Client: The target is an SCP2 sterol-binding domain-containing protein from a flowering plant, and the site is a mostly helical patch mixing hydrophobic and polar side chains. My binder is a nanobody.

The target sequence: MASSDLKSAALMDQMKAHFSTDAGKAITKKIGLVYQINIAPKKIGFNEEIYVVDLKKGEVTKGPYEGGKPDATFSFTDADFIKIATGKMNPQFAFMRGAMKVKGSLSAAQKFTPDIFPKPSKM

The starting nanobody: QVQLVESGGGLVQPGRSLRLSCAASGYSISSLYMAWYRQAPGKQRELVASIYNPSSINYADSVKGRFTISRDNGKNTVYLQMNSLKPEDTAVYYCNVIFSNYWGQGTQVTVSS

The predicted pose of the binder on its target:
Amino acid sequence: MASSDLKSAALMDQMKAHFSTDAGKAITKKIGLVYQINIAPKKIGFNEEIYVVDLKKGEVTKGPYEGGKPDATFSFTDADFIKIATGKMNPQFAFMRGAMKVKGSLSAAQKFTPDIFPKPSKM
Amino acid sequence: QVQLVESGGGLVQPGRSLRLSCAASGYSISSLYMAWYRQAPGKQRELVASIYNPSSINYADSVKGRFTISRDNGKNTVYLQMNSLKPEDTAVYYCNVIFSNYWGQGTQVTVSS
């Protein structure tokens, strides 16, 4: 059975841990929405892995959302998701270039900000 | 469907001011993150300013201190006040709903002697 080789899987684990910190709890309280994140190894729409970022509960799970319809769904390649999550690519620029696809509520989608992701450790 | 119509462009001399308007219809923009972009001939479209509310405003470095973005939710309209205009501000200016394909048709601003 093929396992996930996506680099984004480690980032999802880091995001899960982030939601337990003071900064992460502030973001989950501020946003309070459910996002589905589809990540393709190479090309959006092909061999995607599905993650749910539940900012109501502060949880990150693999697989489709079982609580109904997510507020917004984002699709990326693995490489582009990492660039966006690490601040190397602006989300609006990514959308305009097709590096990020967006479905669902527009107002919900617009709350998708880099603050959802953990910052690198500071000395 | 959101429809956006930009207006207020024109030909002006350097140092003068223009006020652009972006009127939205078909959907309330009061809860939406809105942006002005511009595109000069032969260049990529670039962010000029964005606004969610008065505490969430961003400007490109090239326009900070000269341009002011604002909104009037009662008129479902976003504005761009452009002061101290320079020739390098010459472009077509577009209004956009962030994370959408909703763009206006643009309004031309030309800053020239």

How do they meet?

Consultant: Every structure and outcome here is computed by a prediction model, not measured. Numbering runs sequentially along each chain, without an antibody scheme.

The nanobody's CDR3 loop sets F99 against target P91, Q92, M100, A109 and Q110, while its V97, S100 and Y102 cover target L106. CDR1 also reaches target Q110, and framework Y37 and W103 meet target M96.

Client: Is Y33H with S100F an upgrade or a downgrade for binding?

Consultant: A large predicted downgrade. Originally, CDR1's Y33 rests against target Q110 and hydrogen-bonds to it through the backbone, while binder S100 touches target L106. The mutant cannot be placed reliably, so its contacts are unknown. The starting design remains the current lead.

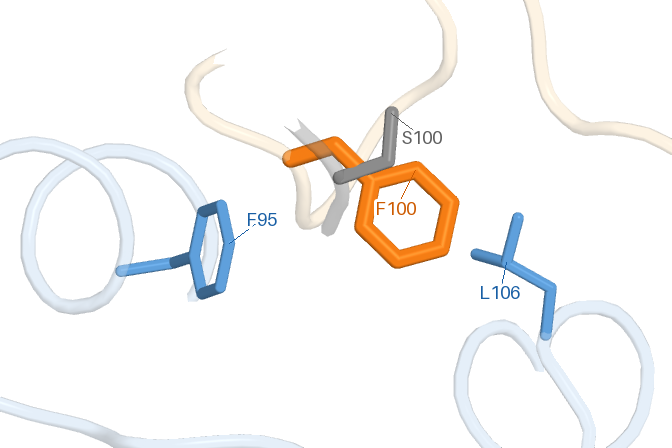
S100F is overlaid on the earlier pose near target F95 and L106, with the old side chain gray, the new one orange and target residues blue. These views use one predicted model apiece and draw its polar contacts as dashes; the description keeps to bonds found in a majority of the models.

Client: Are Y33G and S56R tolerated without loss of affinity?

Consultant: Yes, and predicted affinity even improves. Glycine drops the ring but keeps the backbone bond to target Q110, and R56 in CDR2 adds a hydrogen bond to that residue's backbone. Binder R45, L47 and Y52 gain contacts with target M96, Q92 and Q110 respectively, although binder N96 and F99 lose their bonds to Q92. Removing the ring may let the loops settle differently, but either swap could be responsible. Both carry forward.

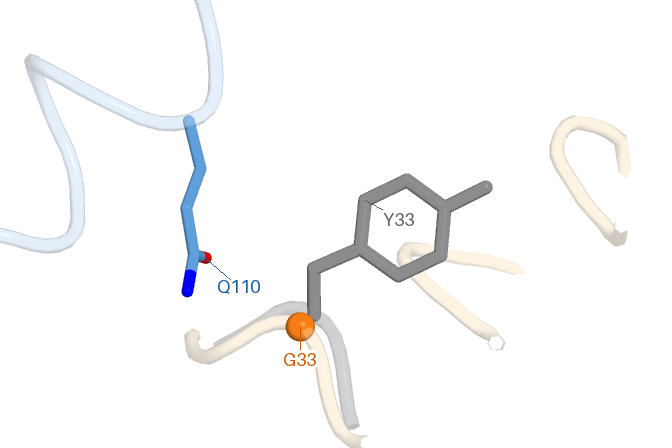
Y33G is shown beside target Q110.

Client: Were the binder to carry L32V and N58F, how would it fare?

Consultant: Likely better than the current lead, which it replaces. Position 32 in CDR1 touches target S107 before and after, and position 58 in CDR2 has no lasting contact either way. The contacts leave this gain unexplained.

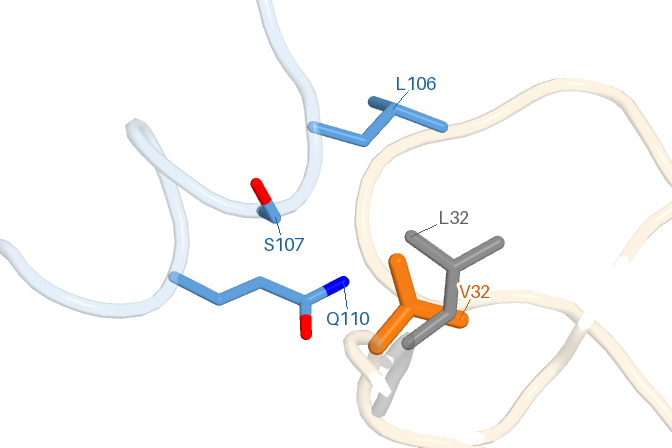
L32V is shown with target L106, S107 and Q110.

Client: Is G33R with N53S a step up or down?

Consultant: A step down in predicted binding. R33 keeps the backbone bond to target Q110, and CDR2 position 53 still has no steady partner. Binder V32 gains target L106, but binder R45 loses target M96, and binder L47 and S50 lose target Q92. A long side chain at 33 may disturb the surrounding fit.

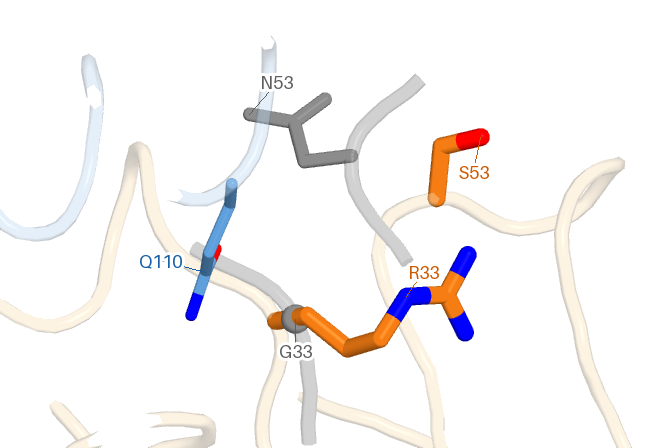
G33R and N53S appear with target Q110.

Client: Does affinity survive V32I with G33N?

Consultant: No, it is predicted to fall sharply. In the current lead, V32 meets target S107 and G33 bonds to target Q110; the mutant has no dependable placement. Both swaps add bulk to CDR1, so crowding is a possible cause.

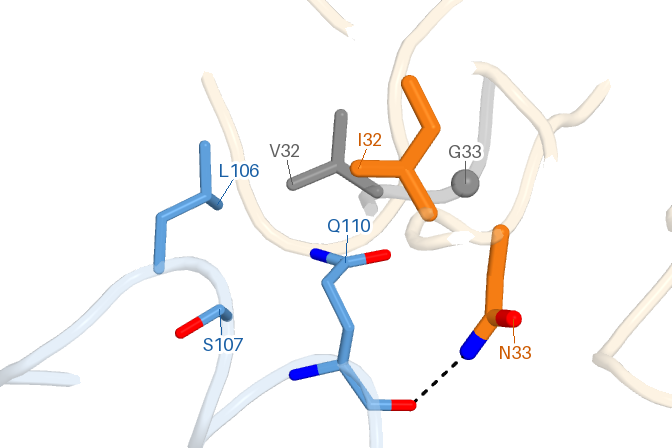
V32I and G33N appear with target L106, S107 and Q110.

Client: How would a binder with A35H and S50A compare?

Consultant: Likely far worse than the current lead. A35 in CDR1 only grazes target Q92, while S50 in CDR2 hydrogen-bonds to it. Alanine lacks serine's hydroxyl, and histidine needs more room than alanine, but without a trustworthy pose I cannot say which matters.

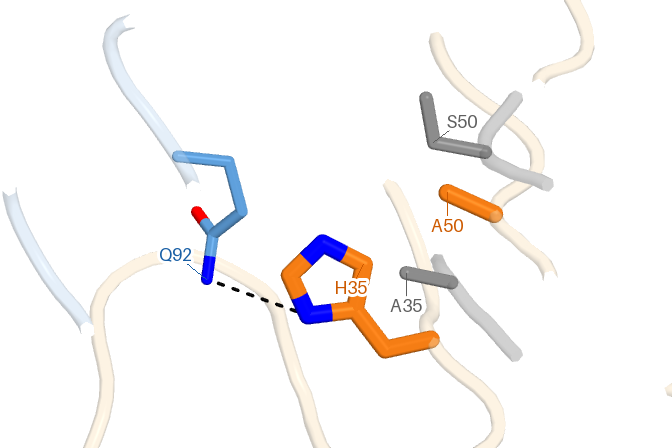
A35H and S50A are shown around target Q92.

Client: Is V32S with R56Q an upgrade or a downgrade?

Consultant: A steep downgrade, as modelled. Binder V32 lies against target S107, and R56 now just brushes target Q110 and T113. The mutant's position is uncertain. It gives up a small hydrophobic group and a positive charge, and either might contribute.

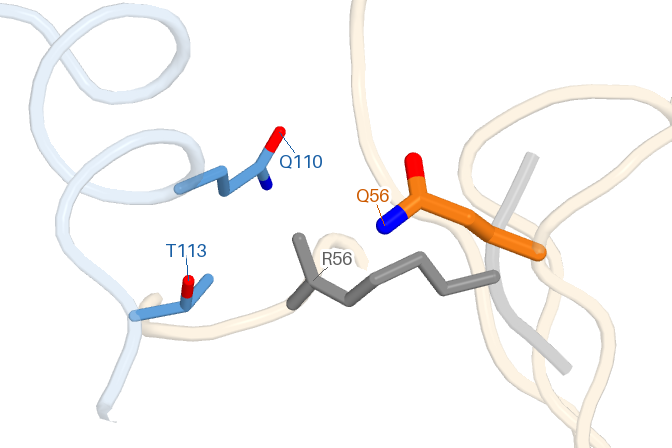
R56Q is shown near target Q110 and T113.

Client: Can the binder take S50H and N53Q without losing affinity?

Consultant: No, predicted affinity drops. H50 still touches target Q92 but loses serine's hydrogen bond, and binder R45 comes away from target M96. Q53, like the asparagine before it, has no steady contact. That suggests a poorer fit at 50, without isolating it.

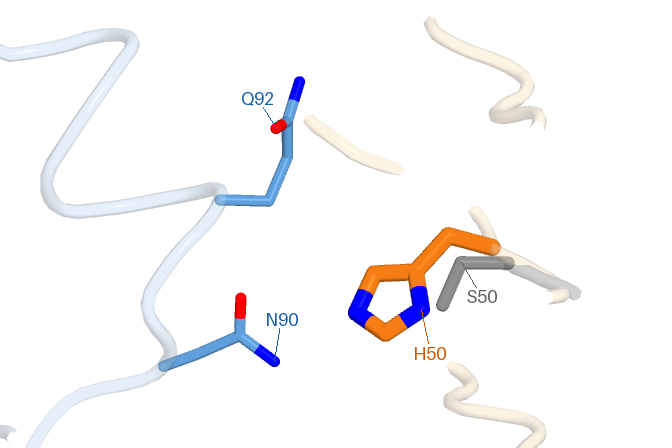
S50H appears beside target N90 and Q92.

Client: Suppose it carries Y52N and F99T. How does it fare?

Consultant: Likely much worse than the current lead. CDR2's Y52 hydrogen-bonds to target Q92 and leans on Q110. Binder F99 nestles among target P91, Q92, F95, M100, V102, A109 and Q110. No reliable pose emerges for the mutant. Threonine probably cannot fill that largely hydrophobic space, though both rings are lost together.

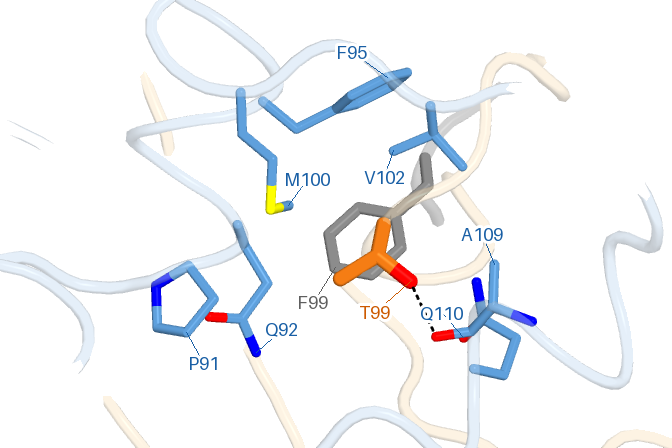
F99T is shown among target P91, Q92, F95, M100, V102, A109 and Q110.

Client: Does N53S with I98A move binding up or down?

Consultant: Far down, by prediction. Binder N53 has no regular partner, whereas I98 in CDR3 presses against target Q92 and bonds through its backbone to Q110. Alanine may leave too little side chain for packing, but the mutant's contacts cannot be resolved.

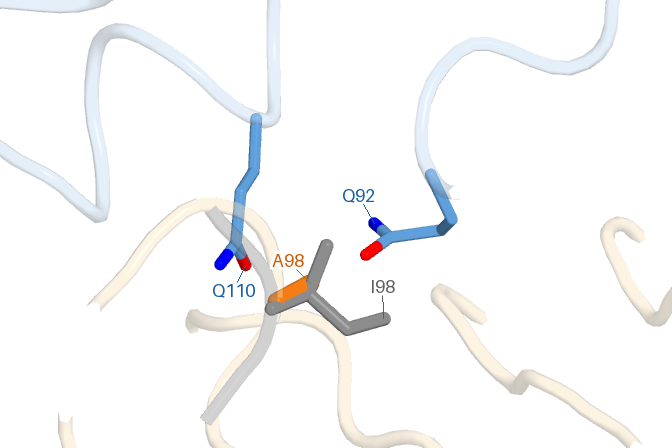
I98A appears with target Q92 and Q110.

Client: Are S50G and I98V tolerated?

Consultant: Yes, and modelled affinity rises, making this the current lead. The pose shifts. G50 gives up the hydrogen bond to target Q92 and only skims M96. V98 keeps isoleucine's contacts and adds target F95 and M96.

Binder Y27, V32 and A35 gain target L106, Q110 and M96 respectively, while binder G33 loses its backbone bond, and R45 and L47 lose their earlier contacts. The smaller side chains may together let the nanobody settle onto the helix's hydrophobic surface.

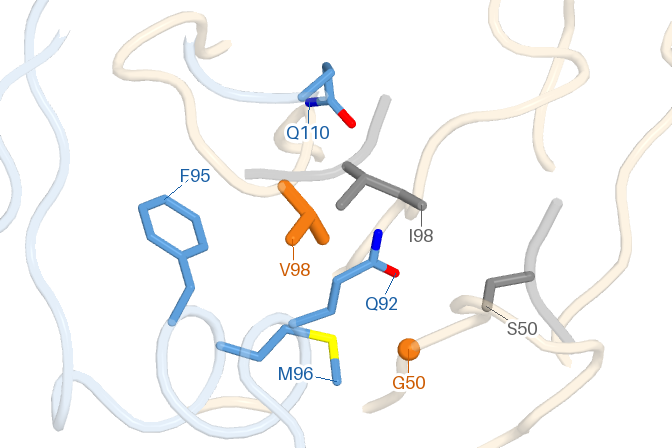
I98V and S50G are shown with target Q92, F95, M96 and Q110.

Client: How would G50W with V98W fare against that?

Consultant: Likely far worse. Binder G50 sits at the edge of target M96, and V98 fits against target Q92, F95 and M96. Two tryptophans probably overfill this region, although there is no credible mutant pose to confirm a clash.

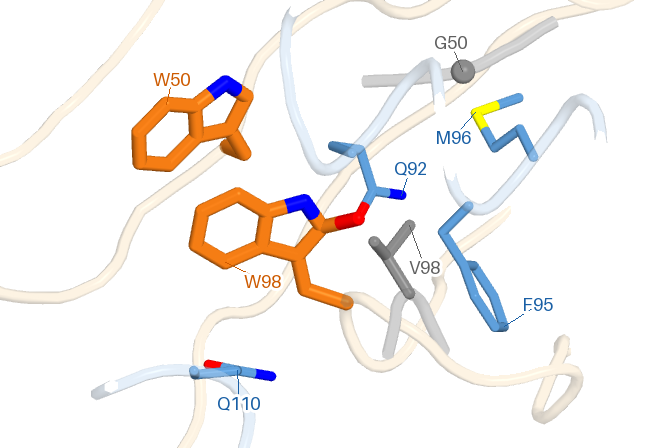
V98W and G50W appear with target Q92, F95, M96 and Q110.

Client: Is S100Q with Y102L an upgrade or a downgrade?

Consultant: A major downgrade in computed binding. In CDR3, S100 lightly touches target F95 and L106, and Y102 rests on L106. The mutant cannot be positioned with confidence, and those modest contacts do not explain so large a loss.

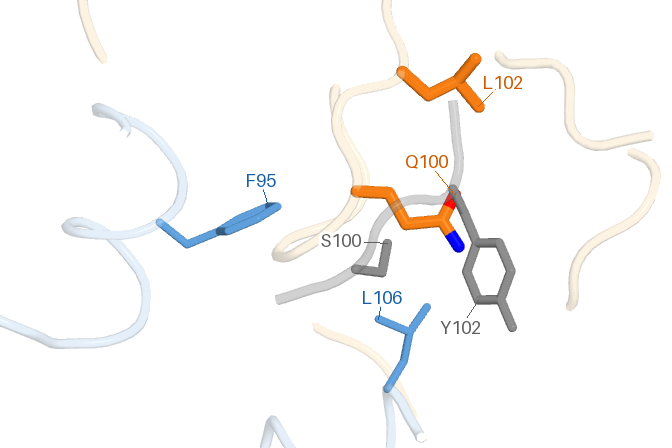
S100Q and Y102L are shown near target F95 and L106.

Client: Is affinity preserved with Y52V and S100E?

Consultant: No, a large loss is predicted. Binder Y52 spans target N90, Q92, F93 and M96, whereas valine reaches only Q92 and F93. E100 stays as marginal as serine. Binder R56 gains target F93 and binder N101 bonds to target V102's backbone, but binder N53 loses its backbone bond to target Q92, and V97 and Y102 leave target L106. Reduced coverage may explain the loss, though the new charge could contribute.

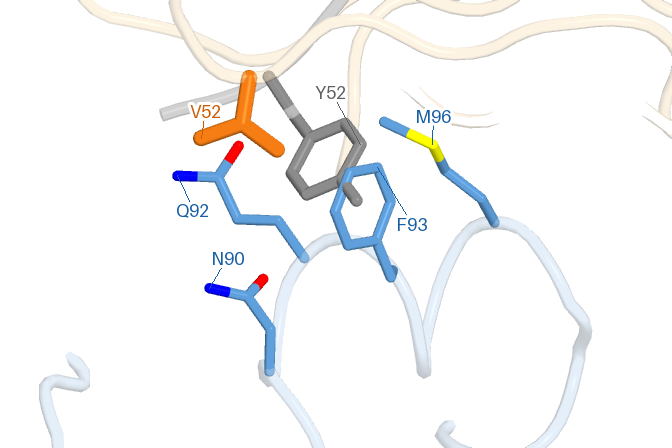
Y52V appears with target N90, Q92, F93 and M96.

Client: Were it to carry P54A and Y102Q, where would it stand?

Consultant: Likely above the current lead, so both swaps stay. CDR2's P54 loses a faint contact with target N90 on becoming alanine, and Q102 gives up tyrosine's contact with target L106. However, binder V2 and S100 now lie against L106, and binder Y27 gains target S107. The benefit seems indirect, with other residues fitting more closely.

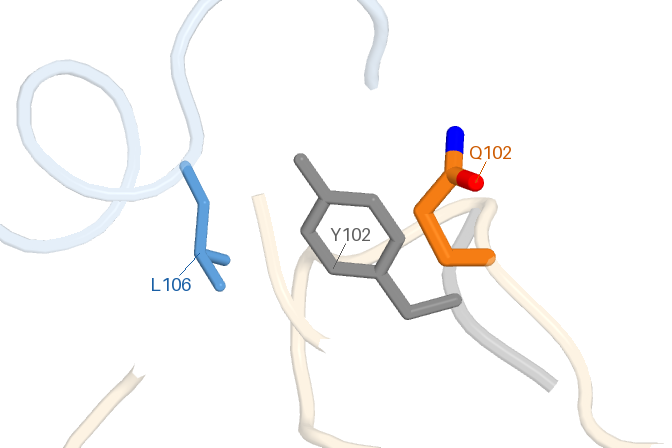
Y102Q is shown beside target L106.

Client: Is V32L with Y52F a gain or a loss for binding?

Consultant: A predicted loss. Leucine touches target Q110 just as valine does. F52 keeps target Q92, F93 and M96 but loses N90, and binder S100 slips off target L106. Tyrosine's hydroxyl may provide useful reach, although the larger leucine could also cost something.

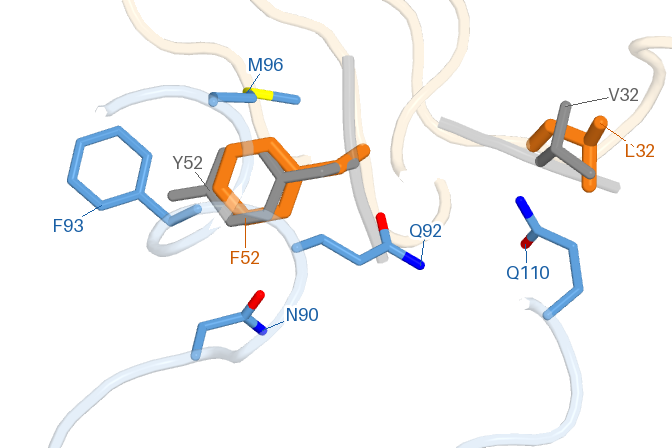
Y52F and V32L appear with target N90, Q92, F93, M96 and Q110.

Client: Are R56S and F58N tolerated without weakening it?

Consultant: No, weaker binding is expected. Binder R56 has no steady contact in this pose, and serine merely grazes target F93. Binder F58 now lies against F93, as does its replacement. Binder G33 gains a backbone bond to target Q92, while Y27 loses target S107. Asparagine may be a poorer partner for F93 than another aromatic ring.

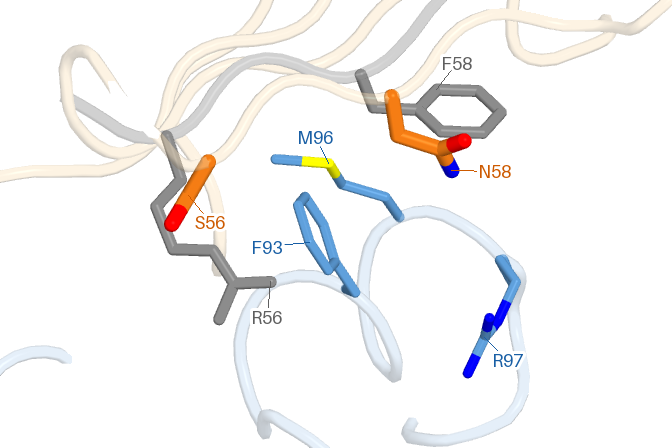
F58N and R56S are shown with target F93, M96 and R97.

Client: How would F58N fare alongside V98I?

Consultant: Likely worse than the current lead. Here N58 loses target F93 and scarcely reaches M96, while I98 keeps all of valine's contacts. Both mutants with F58N fall behind, which supports a role for the ring, though neither tests that swap alone.

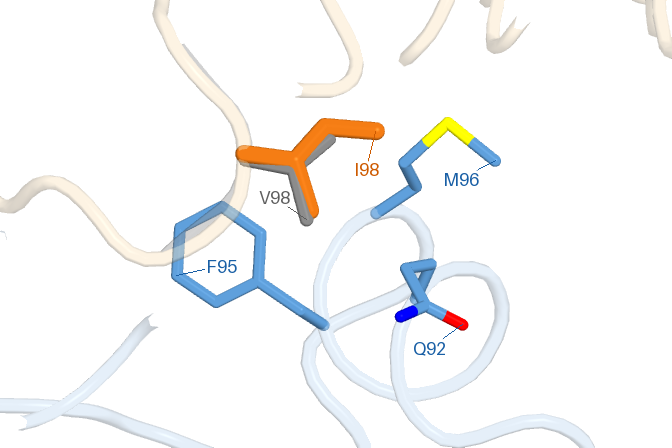
V98I appears with target Q92, F95 and M96.

Client: Is V32N with Y52S an upgrade or a downgrade?

Consultant: A large downgrade in the prediction. N32 stays against target Q110 and adds a hydrogen bond to Q92, but S52 retains only target F93. Binder Y27 and G33 gain bonds to target Q110 and Q92 respectively, and binder N53 gains packing against Q92. Meanwhile, binder Y27 loses target S107, V98 loses its backbone bond to target Q110, and F99 loses target Q92. The extra hydrogen bonds apparently cannot compensate, perhaps because exposed polar groups already bond well with water.

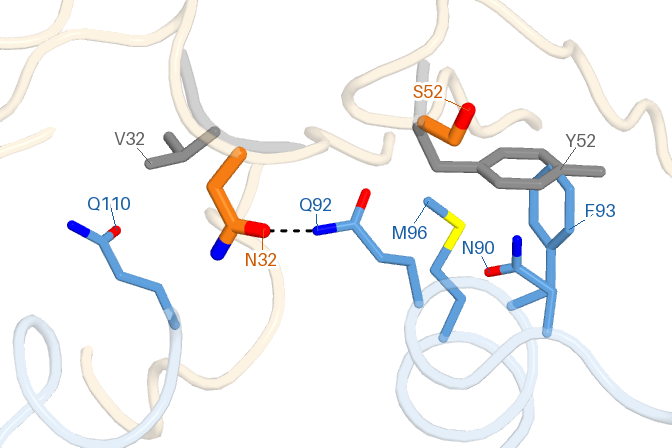
Y52S and V32N are shown with target N90, Q92, F93, M96 and Q110.

Client: Which design is best overall?

Consultant: The one carrying L32V, Y33G, S50G, P54A, S56R, N58F, I98V and Y102Q. Its predicted binding is far better than the starting nanobody's, and its interface is modelled with confidence.

Its sequence: QVQLVESGGGLVQPGRSLRLSCAASGYSISSVGMAWYRQAPGKQRELVAGIYNASRIFYADSVKGRFTISRDNGKNTVYLQMNSLKPEDTAVYYCNVVFSNQWGQGTQVTVSS

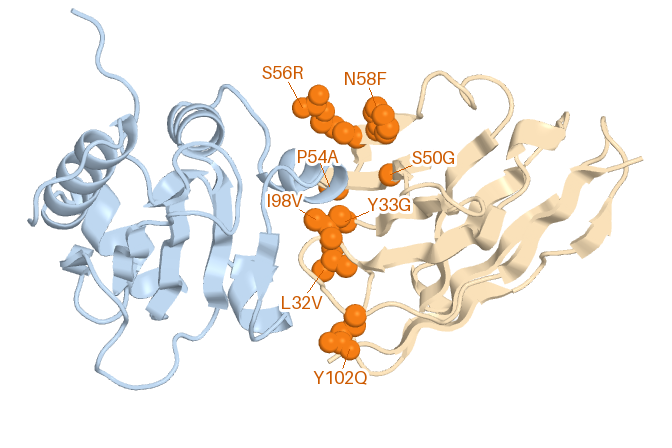
The whole final complex shows the target in pale blue and the binder in pale orange, with side chains that differ from the start as orange spheres.

Client: So what does this target want from a binder?

Consultant: The predictions favor aromatic rings surrounded by compact side chains. Binder F99 fills the space between target P91, F95, M100, V102 and A109, Y52 spans target N90, Q92, F93 and M96, and F58 meets target F93. At binder position 98, a modest hydrophobic side chain like valine covers target F95 and M96 while its backbone bonds to Q110.

They also favor valine at 32 and glycine at 33 and 50. Binder V2, Y27, V97 and S100 cover target L106, so position 102 needs no ring. Polar anchoring comes from binder N53, bonding to target N90 and Q92, and binder Y37, bonding to target M96's backbone.

They argue against bulk at 33, 35 or 50, alanine or tryptophan at 98, polar residues at 32, larger residues at 100, and removing the rings at 52, 58 or 99. Because the swaps come in pairs, each preference is an inference. Overall, the predictions favor preserving close packing across this site over trading it for extra hydrogen bonds.